The target is an immunity repressor protein from Bacillales.

Target sequence: MLAQRLRFTRKAKKLTQEELAKIVNTTKGTISNYENGHSTPSNEMLSLLADALDTTTDYLLGRTDNPSSTSKTRLPELSEKDERDIAKRLKKFKEEIEKSDGLAFSGEPLSEEARESLIESIEHIFRMTQRINKKYTPKKYSKDE

Starting binder sequence: GPPLSPEERKRIILSNIKIIAKIMDEQVELGRKRNPEAYKAVVDLAIETLASMIEELVALSDDDDDDEETEEEREAFELLERFRRR

Folding the sequences together gives this model.
Amino acid sequence: MLAQRLRFTRKAKKLTQEELAKIVNTTKGTISNYENGHSTPSNEMLSLLADALDTTTDYLLGRTDNPSSTSKTRLPELSEKDERDIAKRLKKFKEEIEKSDGLAFSGEPLSEEARESLIESIEHIFRMTQRINKKYTPKKYSKDE
Amino acid sequence: GPPLSPEERKRIILSNIKIIAKIMDEQVELGRKRNPEAYKAVVDLAIETLASMIEELVALSDDDDDDEETEEEREAFELLERFRRR
């Protein structure tokens, strides 16, 4: 978790391991060991890394999934109707993948692992967008919702 | 079946990132039409989702020397930046 997130945030900032090491006053080898999971930064080093990468220690430690800030928005639970609607959307999407043999989405056949990962991501999106839509009324329907 | 090479895995993850980015473009537009808070929430969801997928992509890089960005990584970060700029 930490190793992958450290590498992601470093690359997002367009920094080499050497450049990051210089910023936090350590060696390239030390950064490499953190990113490969061979060692774990101390709390002090973790704070220096978070500052250098313009992120938070919570993100690097896996306490949040948002790389730039903590999310504090509470979203409503899904109703039984919502769950049925999401299941229908997901089933249609799964059927489209099966009909196209995956080629329409990627131009290459999808492995079982890739297909499963894609479906999981889409399910998460459908669930979260439905929850967002429940929380925020359309500007034309504010009183009828 | 046989395990995929790291290059094959990177291509597949990038392909999934592109599909998700396209879906998120549609969801962001729907959120924008709904209200400003929905727009921001959907943009944050897009960033979170794409960041997680890119974490997986960059984990496949074995950068022992200078960290050169692969073509897959460049394309993926460019897609993420489109949402961050909103």

All structures and effects described here come from a prediction model, not from measurement, and real binding may differ.

Trial 1 swaps R34Q in the binder's first helix, and the predicted verdict is an equivalent binder. R34 hydrogen-bonds to the target backbone at N133 and Y136 and rests against N133 and P138. Glutamine trades all this for a hydrogen bond to target T137, while the binder's D63 picks up a salt bridge to target R7. The arginine appears replaceable, but the starting design remains the incumbent.

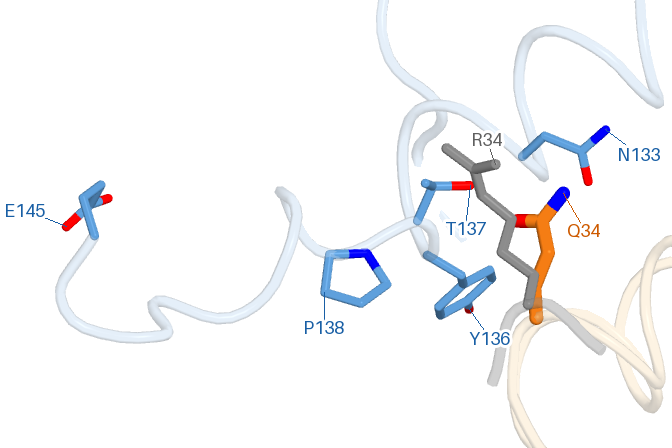
R34Q beside target N133, Y136, T137 and P138, with the old side chain in gray, the new one in orange and target residues in blue. The close-ups each come from a single predicted structure, whose polar contacts are dashed; the text counts only contacts that most of the models share.

Trial 2 combines S15T in helix 1, A51S in helix 2 and D62A in the loop that follows. The expected effect on affinity is beneficial. Binder position 15 only grazes the target with either residue, and position 51 stays against target F8. D62 brushes target R7, whereas alanine settles on N36, and the binder's S61 gains another hydrogen bond to R7. The credit cannot be divided here, and all three swaps enter the new incumbent.

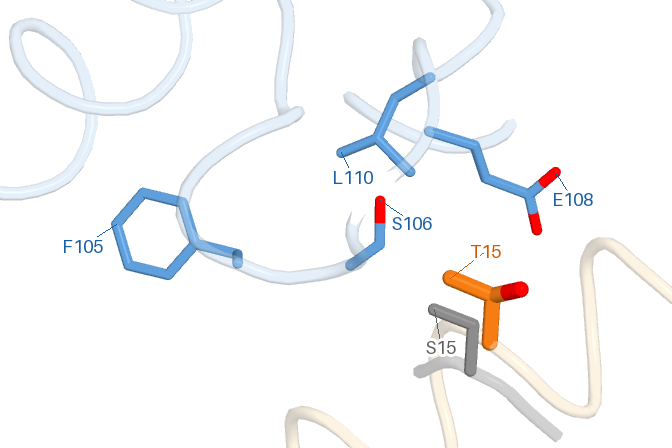
S15T with target F105, S106, E108 and L110.

Trial 3 pairs N16W in helix 1 with S61R in helix 2, which on this prediction would make binding much weaker. Tryptophan lies against target A114, S117 and L118 but gives up the asparagine's hydrogen bond to the A114 backbone. R61 reaches target N36, yet replaces serine's hydrogen bonds to target R7 with a positive charge close to that arginine. Either the lost bonds or the repulsion could account for the drop.

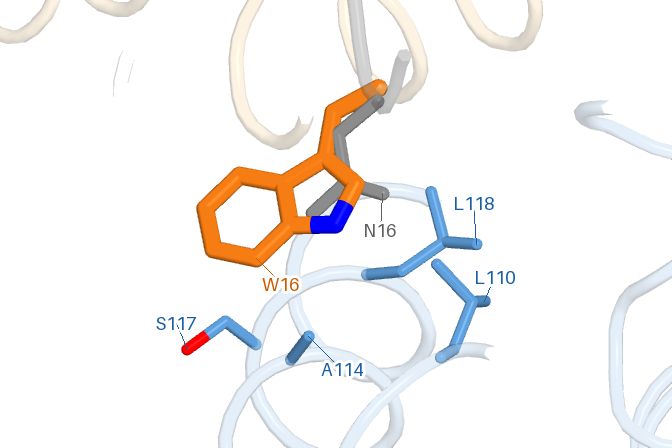
N16W with target L110, A114, S117 and L118.

Trial 4 makes I20H in helix 1, with E73W and F77V in helix 3. Per the model, binding moves downward from the incumbent. I20 sits among target L118, S121, I122 and I125, while the more polar histidine keeps only I122 and a hydrogen bond to S121. E73's salt bridge to target K11 disappears, as does F77's packing on F8, K11 and A12, and the binder shifts position. Stripping two separate patches probably costs more than the new contacts return.

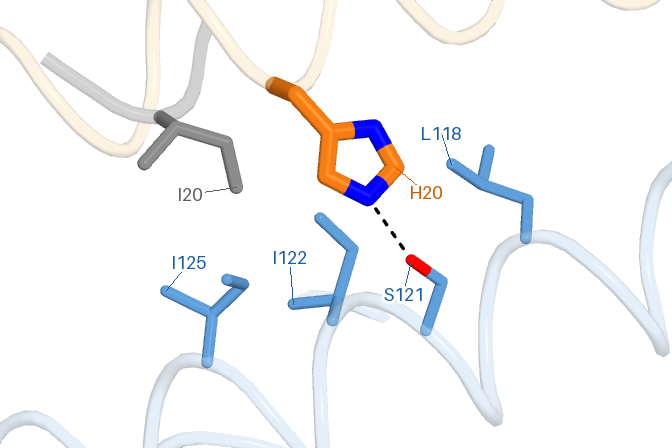
I20H with target L118, S121, I122 and I125.

Trial 5 tests D44E and E55L, both in helix 2, and the computed outcome is flat for binding. Binder position 44 has no lasting contact either way. E55 forms a salt bridge with target R5 and a hydrogen bond with Y59; leucine loses both but lies against Q4, R5 and F8. Those polar links seem dispensable, although neither swap is kept.

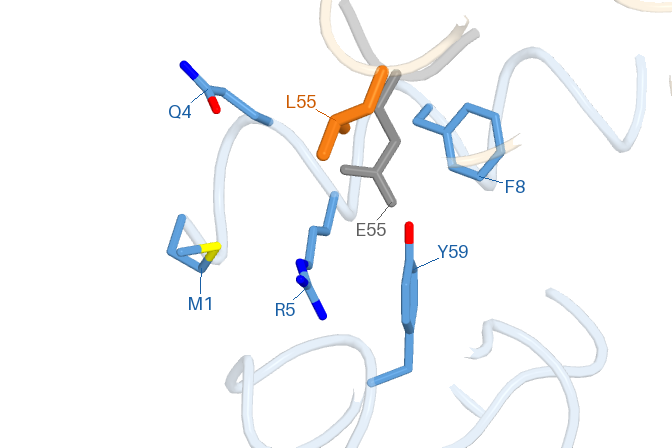
E55L with target Q4, R5, F8 and Y59.

Trial 6 introduces R34M in helix 1 and R84Y in helix 3, a mutant predicted to bind about as well as the incumbent. Methionine holds on to target N133 but lets go of Y136 and P138. R84 hardly reaches target F8, and tyrosine instead hydrogen-bonds to target S68. The changes may be minor or may cancel, and the incumbent stands.

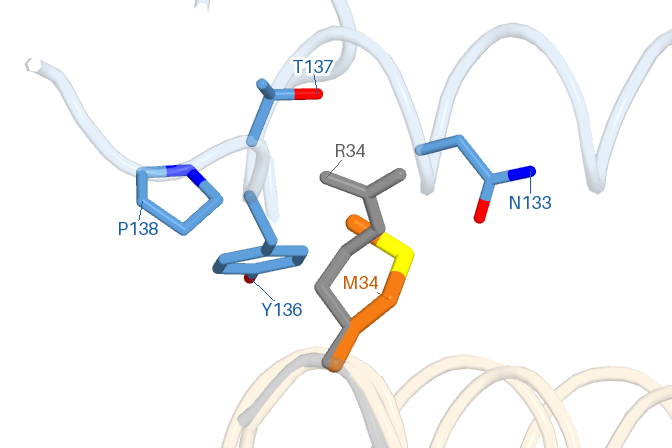
R34M with target N133, Y136, T137 and P138.

Trial 7 brings together N16R and R34F in helix 1 and V58R in helix 2. The predicted verdict is a severely impaired binder. R16 bonds to target S117 in place of the A114 backbone, and F34 makes no stable contact. V58 nestles against target R7, F8 and K11, but arginine loses that seat, plausibly because it is long and positive between two positive residues. The binder shifts, and its S51 and I54 also leave target F8.

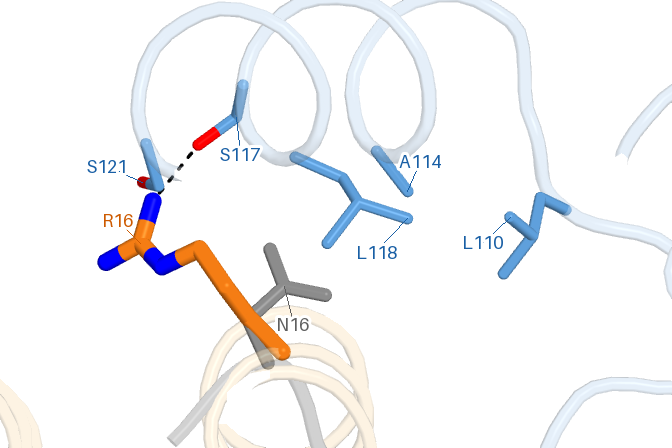
N16R with target A114, S117, L118 and S121.

Trial 8 is L45M alone, in helix 2, and the expected effect on affinity is detrimental. Leucine rests on target M128 and I132; methionine keeps both and adds T129. The contacts do not explain the loss, though a more flexible side chain may cost more to hold in place.

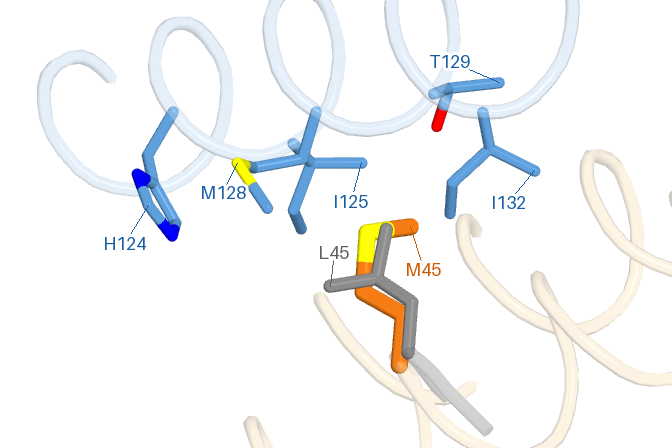
L45M with target M128, T129 and I132.

Trial 9 restores the original serine in helix 1 with T15S, which on this prediction would leave binding about the same. Threonine skims target S106, E108 and L110, and serine skims F105. This suggests that S15T contributes little to the gain in trial 2. Threonine stays in the incumbent.

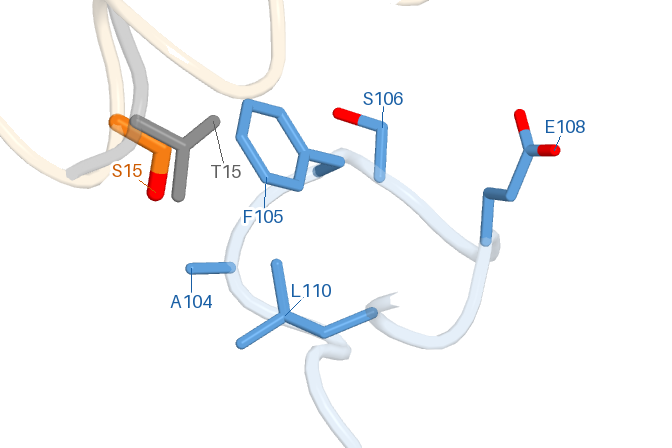
T15S with target F105, S106, E108 and L110.

Trial 10 places L4F in the binder's N-terminal loop. Per the model, binding moves neither up nor down. Phenylalanine turns a glancing touch on target E113 into firmer packing, but a ring against a charged side chain probably buries little useful surface. The swap is not carried forward.

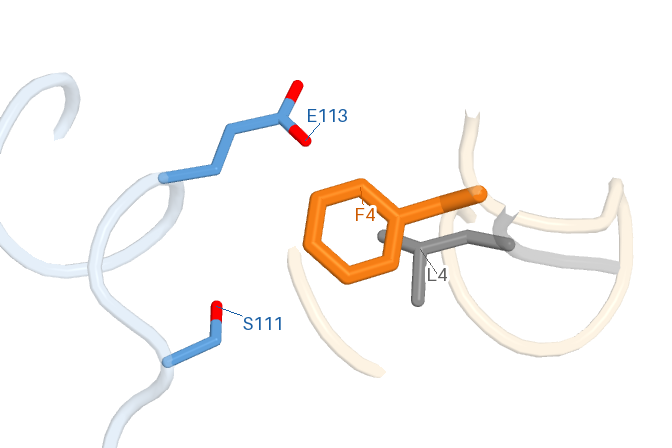
L4F with target S111 and E113.

Trial 11 combines N16D in helix 1, V58Q in helix 2 and A62L in the next loop, and the computed outcome is negative for binding. D16 bonds to target S117 instead of the A114 backbone. Q58 keeps target F8 but loses R7 and K11, and L62 leaves N36. The binder's S61 also loses its bonds to target R7. Binder D66 makes a new salt bridge to that arginine, apparently too little to compensate.

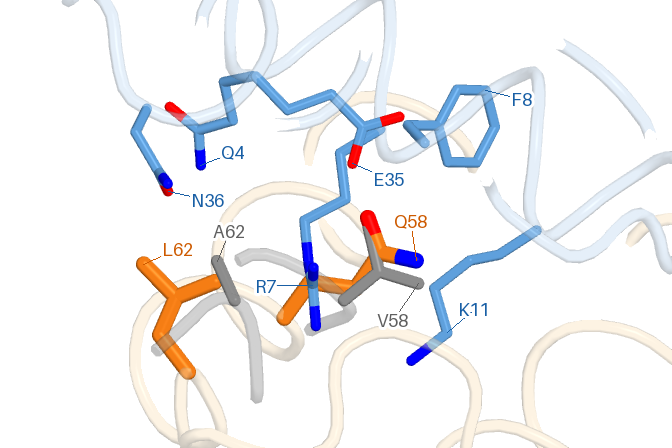
V58Q and A62L with target R7, F8, K11 and N36.

Trial 12 is E55T alone, in helix 2, and this mutant is predicted to bind more avidly than the incumbent. Threonine gives up the salt bridge to target R5 and the bond to Y59, and packs against Q4, R5 and F8, while binder E48 regains target D65. Leucine touches the same residues at position 55 without a gain in trial 5, so threonine's compactness may be what helps. E55T joins the incumbent.

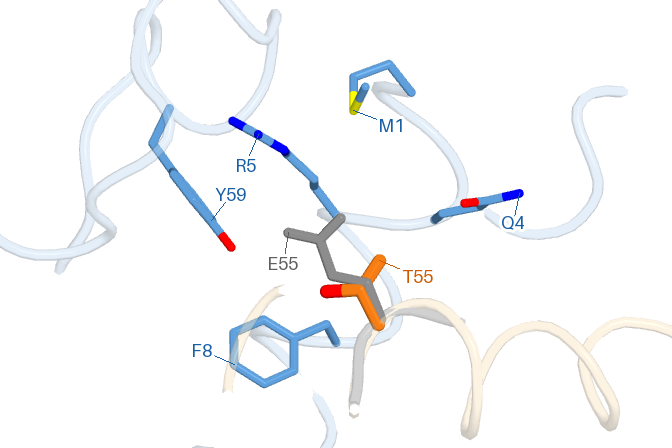
E55T with target Q4, R5, F8 and Y59.

Trial 13 pairs I12E in helix 1 with S52E in helix 2, and the predicted verdict is an improved binder. I12 touches only target A114. Glutamate keeps that contact, extends to L110 and S111, and hydrogen-bonds to both the side chain and the backbone of S111. A carboxylate suits such donors near the start of a helix. Binder position 52 stays clear of the target, so I12E is the likelier cause, though it is not tested alone. Both swaps are kept.

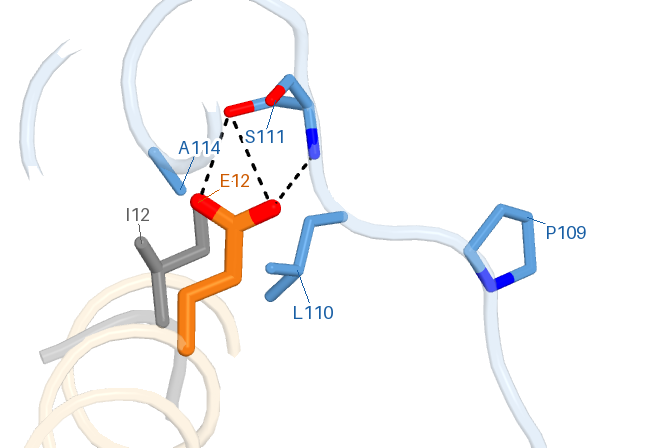
I12E with target P109, L110, S111 and A114.

Trial 14 makes A59L in helix 2 and E73M in helix 3. The expected effect on affinity is strongly detrimental. Leucine touches target Q4, as alanine does, but uncharged methionine loses the salt bridge to target K11 and scarcely reaches it. The binder's V58 and S61 also lose their hydrogen bonds to target R7. The missing charge, extra bulk prying at the end of helix 2, or both may be responsible.

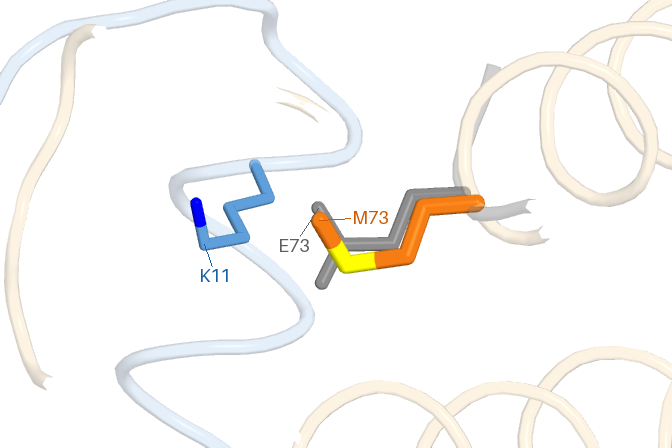
E73M with target K11.

Trial 15 tries L45I in helix 2, which on this prediction would make binding weaker. Leucine here rests on target M128, and isoleucine adds I132, while the binder's D67 loses its salt bridge to target R7. As with methionine, an added contact brings no benefit, which suggests that leucine's particular shape matters.

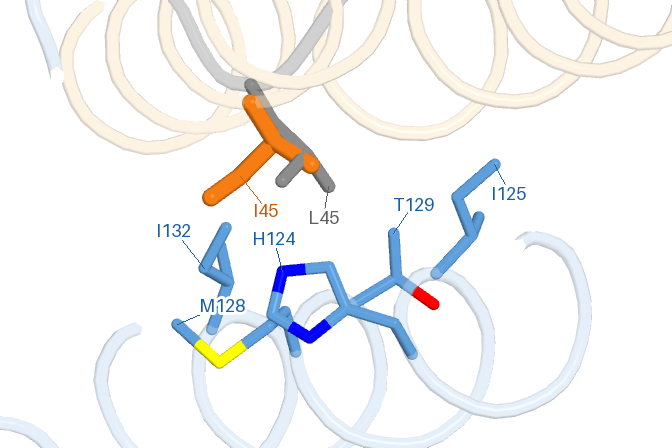
L45I with target M128 and I132.

Trial 16 changes M24L and R34I in helix 1 and N35G in the adjoining loop. Per the model, binding stays about level with the incumbent. Leucine takes over methionine's contact with target I125. I34 lies against target N133 and Y136, but the hydrogen bonds from binder positions 34 and 35 to the target backbone vanish. This edge of the interface again looks tolerant, and none of the swaps is kept.

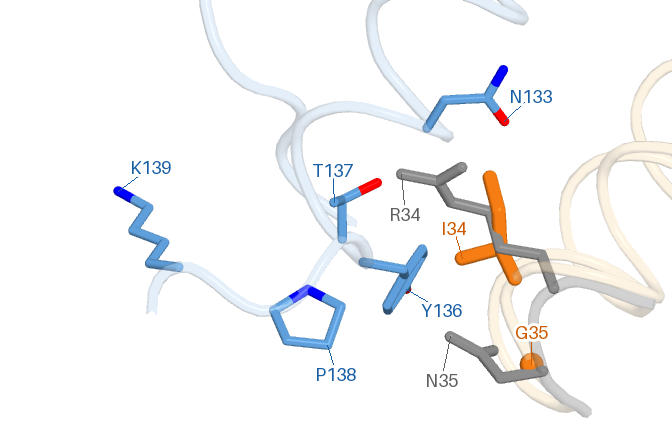
R34I and N35G with target N133, Y136, T137, P138 and K139.

The best design is the incumbent from trial 13, carrying I12E, S15T, A51S, S52E, E55T and D62A. It is predicted to bind far better than the starting design, and its modelled interface is confident.

Final binder sequence: GPPLSPEERKREILTNIKIIAKIMDEQVELGRKRNPEAYKAVVDLAIETLSEMITELVALSADDDDDEETEEEREAFELLERFRRR

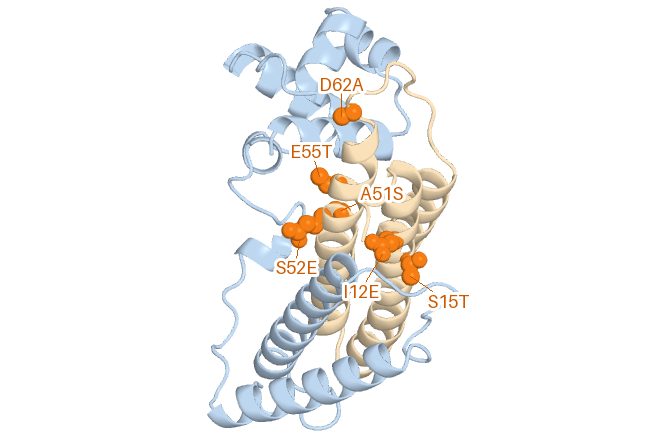
The whole final complex, with the target in pale blue, the binder in pale orange and side chains that differ from the start as orange spheres.

The predictions favor a binder that covers two patches of this target. Along the target helix bearing L118, I122, I125, M128 and I132, they favor aliphatic side chains such as the binder's I19, I20, I23, V42 and L45, with leucine preferred to methionine or isoleucine at 45. Near the start of that helix, they favor glutamate at binder position 12 for target S111 and asparagine at 16 for the A114 backbone.

Around target F8, the favored arrangement is close packing from the binder's I54, T55, V58 and F77. The nearby positive residues of the target are met by polar and acidic partners: binder S61 and D67 for R7, E73 for K11 and E69 for K14.

The model argues against arginine at binder positions 58 and 61, removing the acid at 73, replacing N16 or I20, and added bulk at 59, although all these warnings come from combined swaps. Binder positions 4, 15 and 34 look more forgiving, and extra contacts alone do not reliably improve predicted binding.